Engineer: The binder covers a patch of helix edges and loops on ribosomal protein eL22-like, from jawed vertebrates, where acidic side chains lie beside hydrophobic ones. It is a nanobody, numbered sequentially rather than by an antibody scheme.

The target sequence: MAPKKDKKPKKSTWKFNLDLTHAVEDGIFDSGNFEQFLREKVKVNGKTGNLGNVVHIERFKNKIIVVSEKQFSKRYLKYLTKKYLKKNNLRDWLRVVASDKETYELRYFQISQDEDESESED

The starting nanobody: EVQLVESGGGLVQPGGSLRLSCAASGFRFRYSFMSWVRQAPGKGLEWIGRIDIRGKTDYNPSLQSLVTISRDNSKNTLYLQMNSLRAEDTATYYCARTRYLTGEMDYWGQGTTVTVSS

Structure prediction before any mutation:
Amino acid sequence: MAPKKDKKPKKSTWKFNLDLTHAVEDGIFDSGNFEQFLREKVKVNGKTGNLGNVVHIERFKNKIIVVSEKQFSKRYLKYLTKKYLKKNNLRDWLRVVASDKETYELRYFQISQDEDESESED
Amino acid sequence: EVQLVESGGGLVQPGGSLRLSCAASGFRFRYSFMSWVRQAPGKGLEWIGRIDIRGKTDYNPSLQSLVTISRDNSKNTLYLQMNSLRAEDTATYYCARTRYLTGEMDYWGQGTTVTVSS
């Protein structure tokens, strides 16, 4: 006997984090400015500035937390973060690295070492 | 605690050279932008220049031919080399930690005094 609807509903909430701690503490990164950038750039139904009750962005202890009631990919968050880094000329110092399944962090390129190799991408 | 301690000031003759040092502690010096600022007696603050985390410098155009900012991350030390000093370079010289986007100087040293006198 095949049950028709005994599965739980699919996940309808997406949550991702950006850990900005080191860059903010060093004075390189402005987490408040970045939070505002995200509020302005996240698209909902193809439109920016349209977060409503669908996408919630909070800043807590130098982390950004994004919770979405619509499909929202971790890669989309990475894309927006890279866009911000480019806009503010931060790409030469910082890269976006996955730290776990739901979290990105900002990490420096190796600056104080005499290495001739650049860091790998995400 | 964050500390910035300038040294190397003193009396120097016109035309002379001087290197100031700024010893940093209590924060990650290698990942911080740093600035030099001076204040002549009875005058306001004058920005000298800034150095980024890779050692790239940006100077006050009126001073850029006279000064060189450098850093040694292994010693947590910021430097200001000054050449061809004149009486108008008499001032208290400060180092400061600088935030990237705003340019805000959120921590300052106590300063070191340079007197250029014949």
């Amino acid at each position: 006997m095949a049950p028709k609807k005994d599965k739980k509903p699919k996940k309808s909430t997406w949550k991702f984090n950006l850990d900005l701690t080191h860059a903010v503490e060093d004075g390189i990164f402005d987490s408040g400015n970045f939070e505002q950038f995200l509020r302005e750039k996240v698209k909902v139904n193809g439109k920016t500035g349209n977060l409503g009750n669908v996408v919630h962005i909070e800043r807590f202890k130098n982390k950004i937390i994004v919770v979405s009631e619509k499909q929202f990919s971790k890669r989309y968050l990475k894309y927006l973060t890279k866009k911000y880094l480019k806009k503010n000329n931060l790409r030469d110092w910082l890269r976006v690295v996955a730290s776990d399944k739901e979290t990105y962090e900002l990490r420096y390129f190796q600056i104080s070492q005499d290495e001739d190799e650049s860091e790998s991408e995400d | 605690e964050v500390q910035l301690v300038e040294s190397g000031g003193g009396l120097v003759q016109p035309g002379g050279s001087l290197r100031l040092s700024c010893a940093a502690s209590g924060f990650r010096f290698r990942y911080s932008f740093m600035s030099w600022v001076r204040q002549a007696p009875g005058k306001g603050l004058e920005w000298i220049g800034r150095i980024d985390i890779r050692g790239k410098t940006d100077y006050n155009p009126s001073l850029q031919s006279l000064v060189t900012i450098s850093r040694d991350n292994s010693k947590n030390t910021l430097y200001l080399q000054m050449n061809s000093l004149r009486a108008e370079d008499t001032a208290t010289y400060y180092c400061a930690r600088t935030r990237y986007l705003t340019g805000e100087m959120d921590y300052w040293g106590q300063g070191t005094t340079v007197t250029v006198s014949s």

How do they meet?

Analyst: All structures and binding outcomes here are computed predictions, and none is an experimental measurement. In the binder's CDR1, Arg28 and Tyr31 meet target Asp26. Binder Phe33, with Ile53 and Arg54 of CDR2, gathers around target Trp93. From CDR3, Tyr100 joins that cluster and hydrogen bonds to the target backbone. Each mutant is made from the best design so far, the template, and compared with it.

Engineer: What does Y31L do in CDR1?

Analyst: It is predicted to weaken binding greatly. Binder Tyr31 rests against target Asp26, Tyr108 and Ile111, whereas the leucine mutant has no reliable placement. A smaller, nonaromatic side chain may be unable to span that surface.

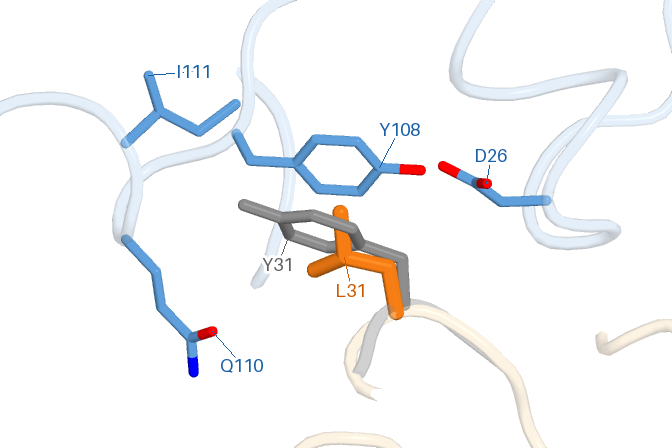
Y31L beside target Asp26, Tyr108 and Ile111, with the old side chain gray, the new one orange and target residues blue. The close-ups each come from a single predicted structure, whose polar contacts are dashed; the discussion ignores those that don't recur across predictions.

Engineer: And I53F/R99F/L101G, across CDR2 and CDR3?

Analyst: The modelled interface deteriorates sharply. In the template, Ile53 lies against target Trp93, Tyr108 and Ile111, Leu101 meets target Asp26's neighbourhood only indirectly, through its place in CDR3, while touching target Asn88, and Arg99 makes little contact. The mutant's pose is uncertain, and added bulk cannot be separated from the loss of a side chain.

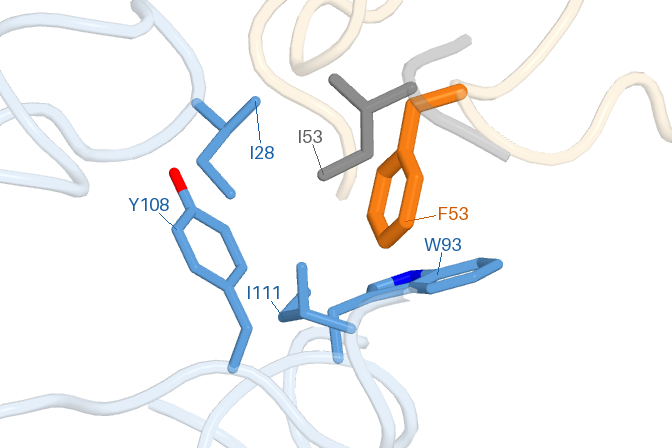
I53F among target Ile28, Trp93, Tyr108 and Ile111.

Engineer: What about R99L alone?

Analyst: The modelled interface improves, and this becomes the template. Binder Arg99 only grazes target Val24 and Gly27, while leucine settles onto Gly27. Binder Arg97 gains hydrogen bonds to the backbone of target Glu25 and Asp26, and binder Leu101 shifts from target Asn88 to Asp30. A shorter, uncharged side chain may let CDR3 sit closer.

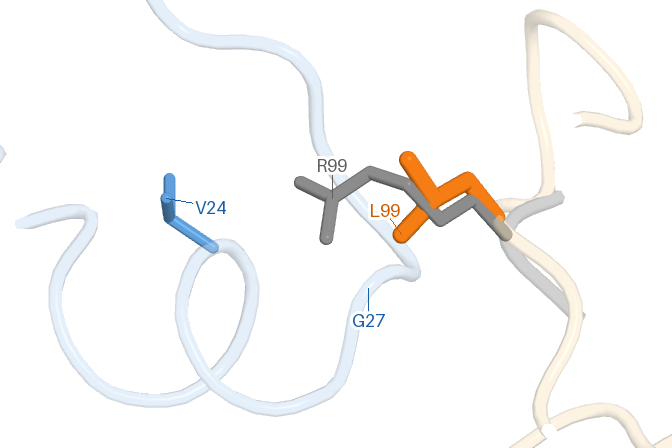
R99L near target Val24 and Gly27.

Engineer: How does Y31P/D52S/L101V fare, with an edit in each CDR?

Analyst: It is predicted to weaken binding substantially. Binder Pro31 still touches target Asp26 and Tyr108, Ser52 meets target Trp93 more fully than aspartate does, and Val101 trades target Asn33 for Phe29 while keeping Asp30. These contacts do not explain the decline, though proline might strain CDR1.

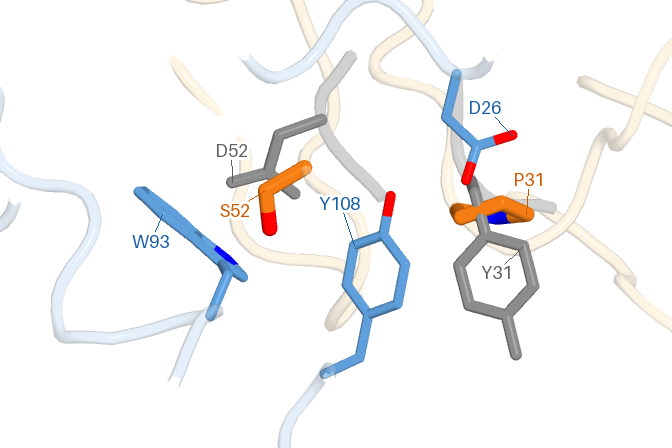
Y31P and D52S with target Asp26, Trp93 and Tyr108.

Engineer: What happens with R28I/R97H?

Analyst: The modelled interface deteriorates badly, leaving no dependable pose. The template's Arg28 forms a salt bridge with target Asp26, and its Arg97 bonds to the backbone there. Removing both positive charges from beside an acidic patch is a plausible cause, but their shares are unclear.

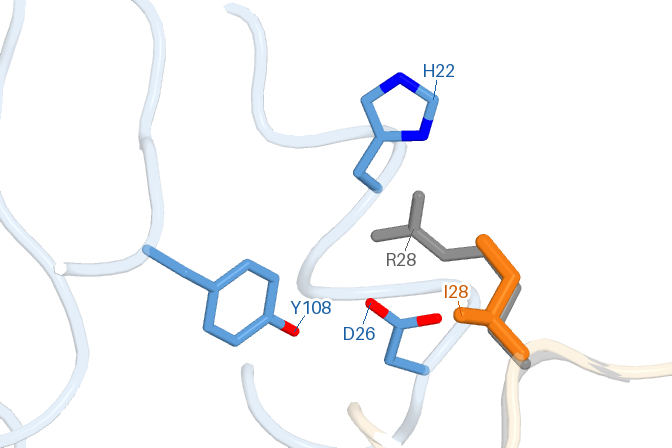
R28I, overlaid on the template's pose, near target His22, Asp26 and Tyr108.

Engineer: And R30S/Y31F, both in CDR1?

Analyst: That pair is predicted to weaken binding. Binder Arg30 brushes target Ile111, and serine makes no lasting contact. Binder Phe31 keeps tyrosine's partners, target Asp26 and Tyr108. The missing hydroxyl or the missing charge could matter, but the contacts do not settle which.

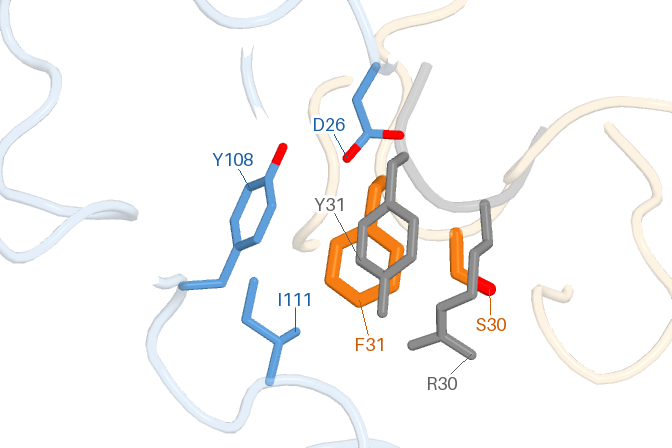
Y31F and R30S beside target Asp26, Tyr108 and Ile111.

Engineer: What does R97T do by itself?

Analyst: Predicted binding weakens greatly, and the nanobody cannot be placed with confidence. Threonine is probably too short to replace the hydrogen bonds from binder Arg97 to the backbone of target Glu25 and Asp26. Arginine suits such a site because it carries several donors on a long side chain.

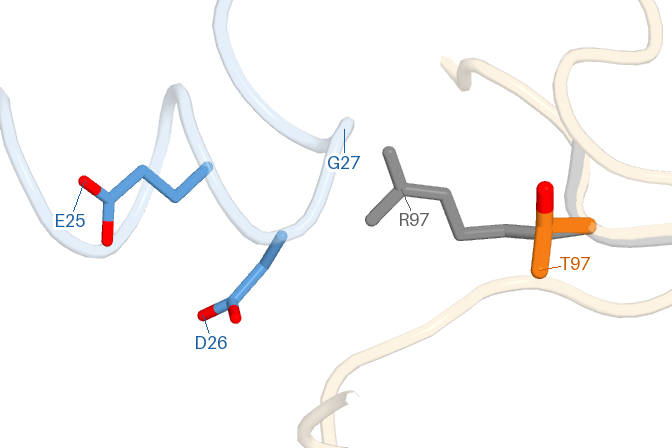
R97T, overlaid on the template's pose, by target Glu25, Asp26 and Gly27.

Engineer: How about Y31F/I53E/R97H?

Analyst: The modelled interface deteriorates severely, with no trustworthy pose. The binder loses a hydroxyl near target Asp26, puts a charge where Ile53 meets target Trp93 and Tyr108, and gives up Arg97's backbone bonds. Given R97T, losing that arginine might be enough, though any of the edits could contribute.

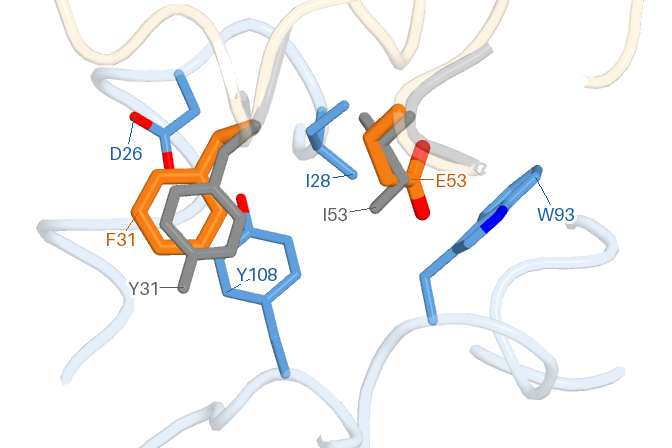
Y31F and I53E, overlaid on the template's pose, with target Asp26, Ile28, Trp93 and Tyr108.

Engineer: What comes of F33W/I53M/L99F?

Analyst: It is predicted to weaken binding by a wide margin. In the template, Phe33 and Ile53 flank target Trp93, and Leu99 covers target Gly27. Larger or longer replacements may crowd those sites, but there is no reliable pose to confirm it.

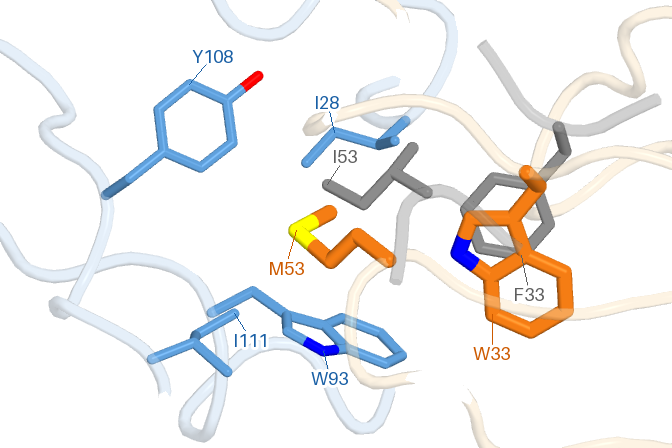
I53M and F33W around target Ile28, Trp93 and Tyr108.

Engineer: And R30Y/F33Y/L101E?

Analyst: Here the modelled interface deteriorates steeply, and the placement is unresolved. Binder Leu101 lies on target Asp30 and Asn33, so glutamate could bring like charges together. The binder also adds a hydroxyl where Phe33 meets target Ile28 and Trp93, and replaces the peripheral Arg30, so no single edit can be blamed.

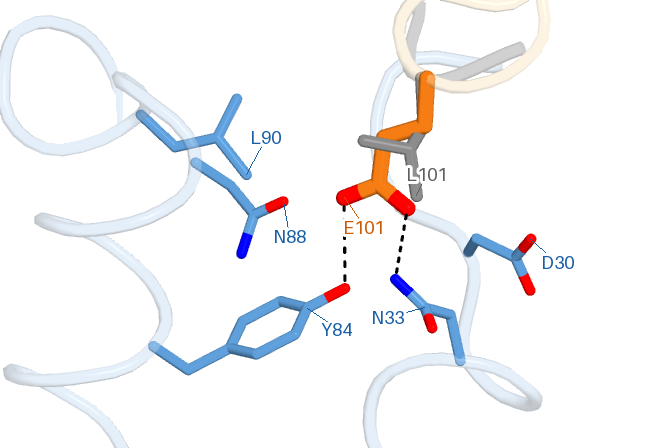
L101E near target Asp30, Asn33 and Asn88.

Engineer: What does I53L/L101Y give?

Analyst: It is predicted to strengthen binding, and both edits enter the template. Binder Leu53 keeps isoleucine's contacts with target Trp93 and Tyr108. Binder Tyr101 stretches along target Gly27, Ile28, Phe29 and Asp30, where leucine reaches Asp30 and Asn33. Broader coverage of that loop may help, as may the new shape at binder position 53.

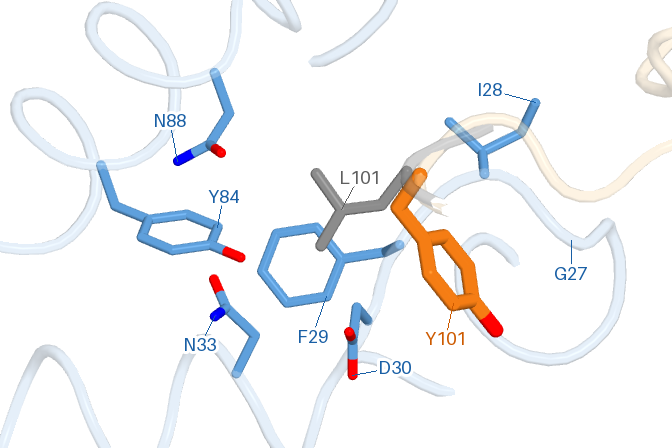
L101Y alongside target Gly27, Ile28, Phe29, Asp30 and Asn33.

Engineer: How does L53I/T98I/Y101I compare?

Analyst: The modelled interface deteriorates. Binder position 53 keeps its partners, and position 98 skims target Gly27 either way. Binder Ile101 leaves target Gly27 and Ile28 for Asn33 and Asn88, retaining Phe29 and Asp30. That is the most visible change, but it need not be the cause.

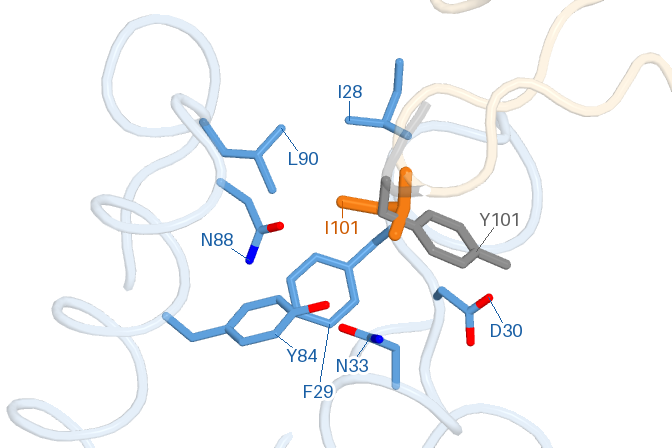
Y101I with target Ile28, Phe29, Asp30, Asn33 and Asn88.

Engineer: What about S32D in CDR1?

Analyst: This edit is predicted to weaken binding drastically, and no convincing pose remains. Binder Ser32 sits just within reach of target Asp26, so aspartate probably introduces repulsion. Even a position with little contact can be sensitive to charge.

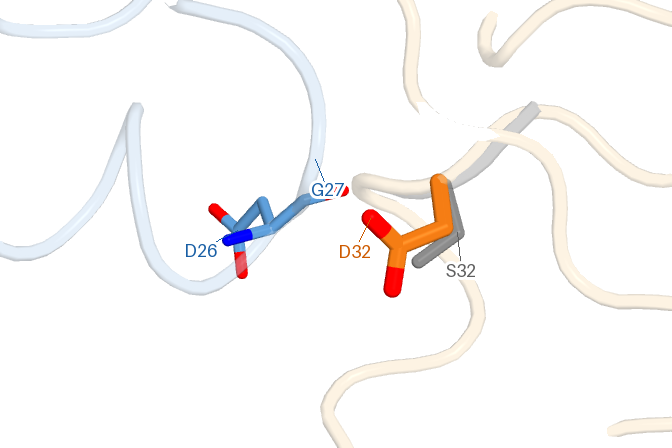
S32D, overlaid on the template's pose, next to target Asp26 and Gly27.

Engineer: And its neighbour, F33H?

Analyst: Predicted binding is essentially unchanged, so the template stays. Histidine meets target Ile28 and Trp93 just as phenylalanine does, suggesting that a smaller, more polar ring is tolerated.

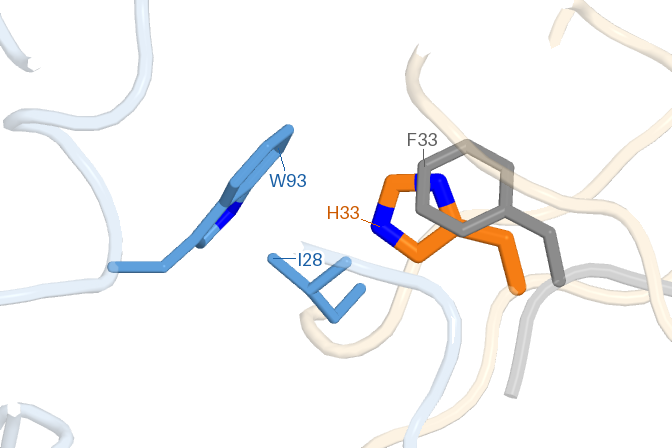
F33H against target Ile28 and Trp93.

Engineer: What does R54V do in CDR2?

Analyst: The modelled interface holds about level, and the edit is not kept. Binder Arg54 bonds to the backbone of target Asp92 and Phe109 and leans on Trp93, while valine merely brushes target Trp93 and Ile111. The contacts do not explain why that loss costs so little.

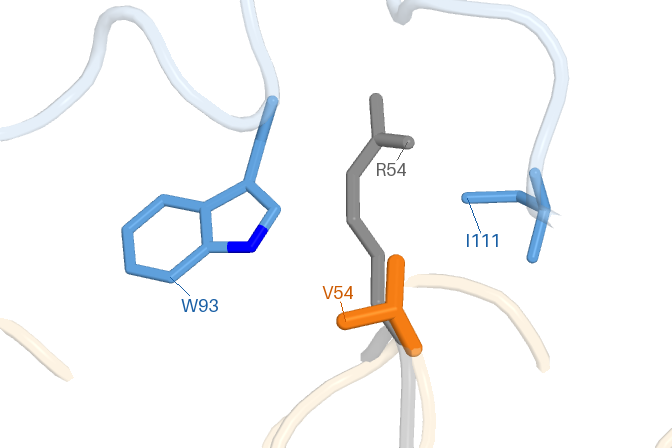
R54V near target Trp93 and Ile111, with the template overlaid on the mutant's pose.

Engineer: How does F33L/T98E/Y101I fare?

Analyst: The modelled interface improves, making this the template. Binder Leu33 keeps target Trp93 but releases Ile28, and binder Glu98, like threonine, hardly reaches target Gly27. Binder Ile101 meets target Asp30, Asn33 and Asn88 in place of the stretch from Gly27 to Asp30, and binder Arg28 leaves target His22. These contacts offer no clear reason for the gain. Since Y101I also appears in a poorer mutant, its companions seem to matter.

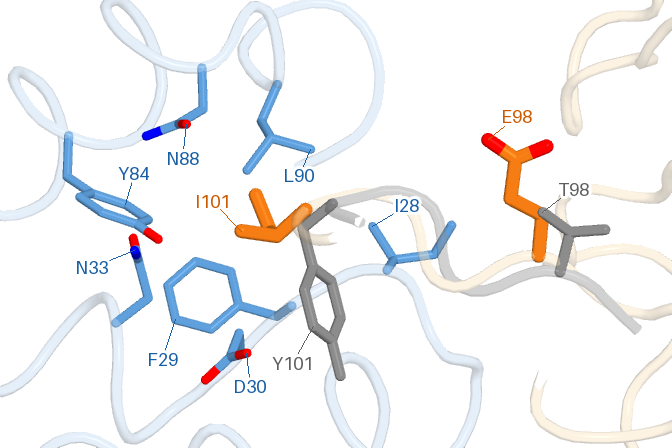
Y101I and T98E with target Ile28, Phe29, Asp30, Asn33 and Asn88.

Engineer: And L33F/L53M?

Analyst: Together they are predicted to weaken binding. Both binder residues keep their partners and add target Ile28, and binder Tyr100 gains a hydrogen bond to the backbone of target Asn89. The extra contacts do not account for the result, although crowding or methionine's flexibility might.

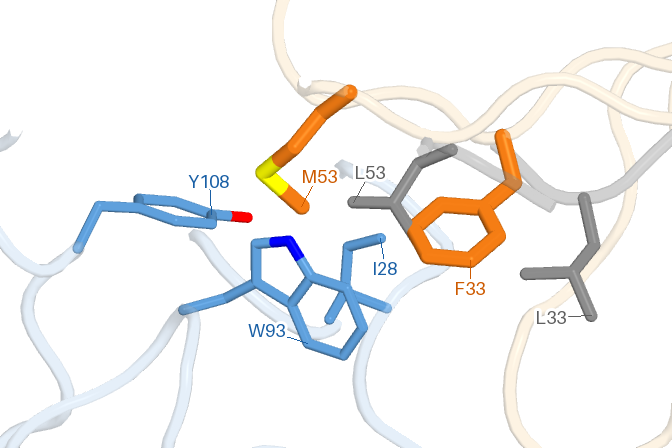
L53M and L33F around target Ile28, Trp93 and Tyr108.

Engineer: Which design comes out best overall?

Analyst: The one carrying F33L/I53L/T98E/R99L/L101I relative to the start. It is predicted to bind far more strongly, with a confidently modelled interface.

Its sequence: EVQLVESGGGLVQPGGSLRLSCAASGFRFRYSLMSWVRQAPGKGLEWIGRIDLRGKTDYNPSLQSLVTISRDNSKNTLYLQMNSLRAEDTATYYCARELYITGEMDYWGQGTTVTVSS

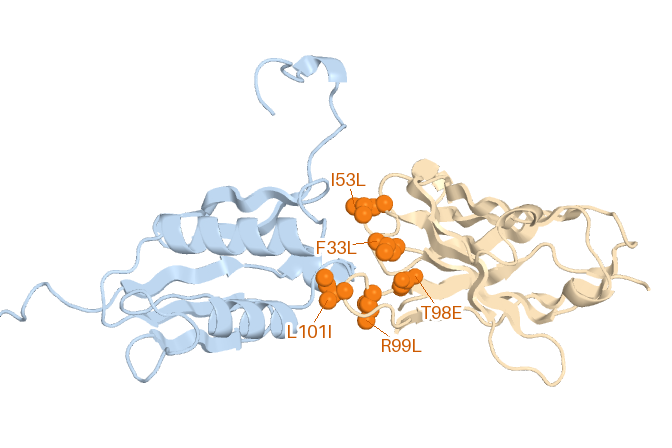
The final complex, with the target pale blue, the binder pale orange and side chains that differ from the start as orange spheres.

Engineer: So what does this target want from a binder?

Analyst: Around target Glu25 and Asp26, the predictions favor positive hydrogen bond donors: binder Arg97 for the backbone and, less certainly, Arg28 for a salt bridge. They favor tyrosine at binder position 31, against target Asp26 and Tyr108, and leucine over arginine at 99, against target Gly27.

Around target Trp93, they favor moderately sized hydrophobic side chains, with leucines at binder positions 33 and 53 in the best design, while binder Arg54 appears replaceable. Binder Tyr100 links target Ile28, Leu90 and Trp93 and bonds to the backbone of Gly27 and Asn88, although no mutant tests it. At binder position 101, near target Asp30, tyrosine or isoleucine can serve, depending on the accompanying edits.

The predictions argue against shortening binder Arg97, replacing Tyr31 or putting an acid at 32. Acids at 53 or 101 and added bulk at 33, 53 or 99 also look unfavorable, though that evidence comes only from combined edits.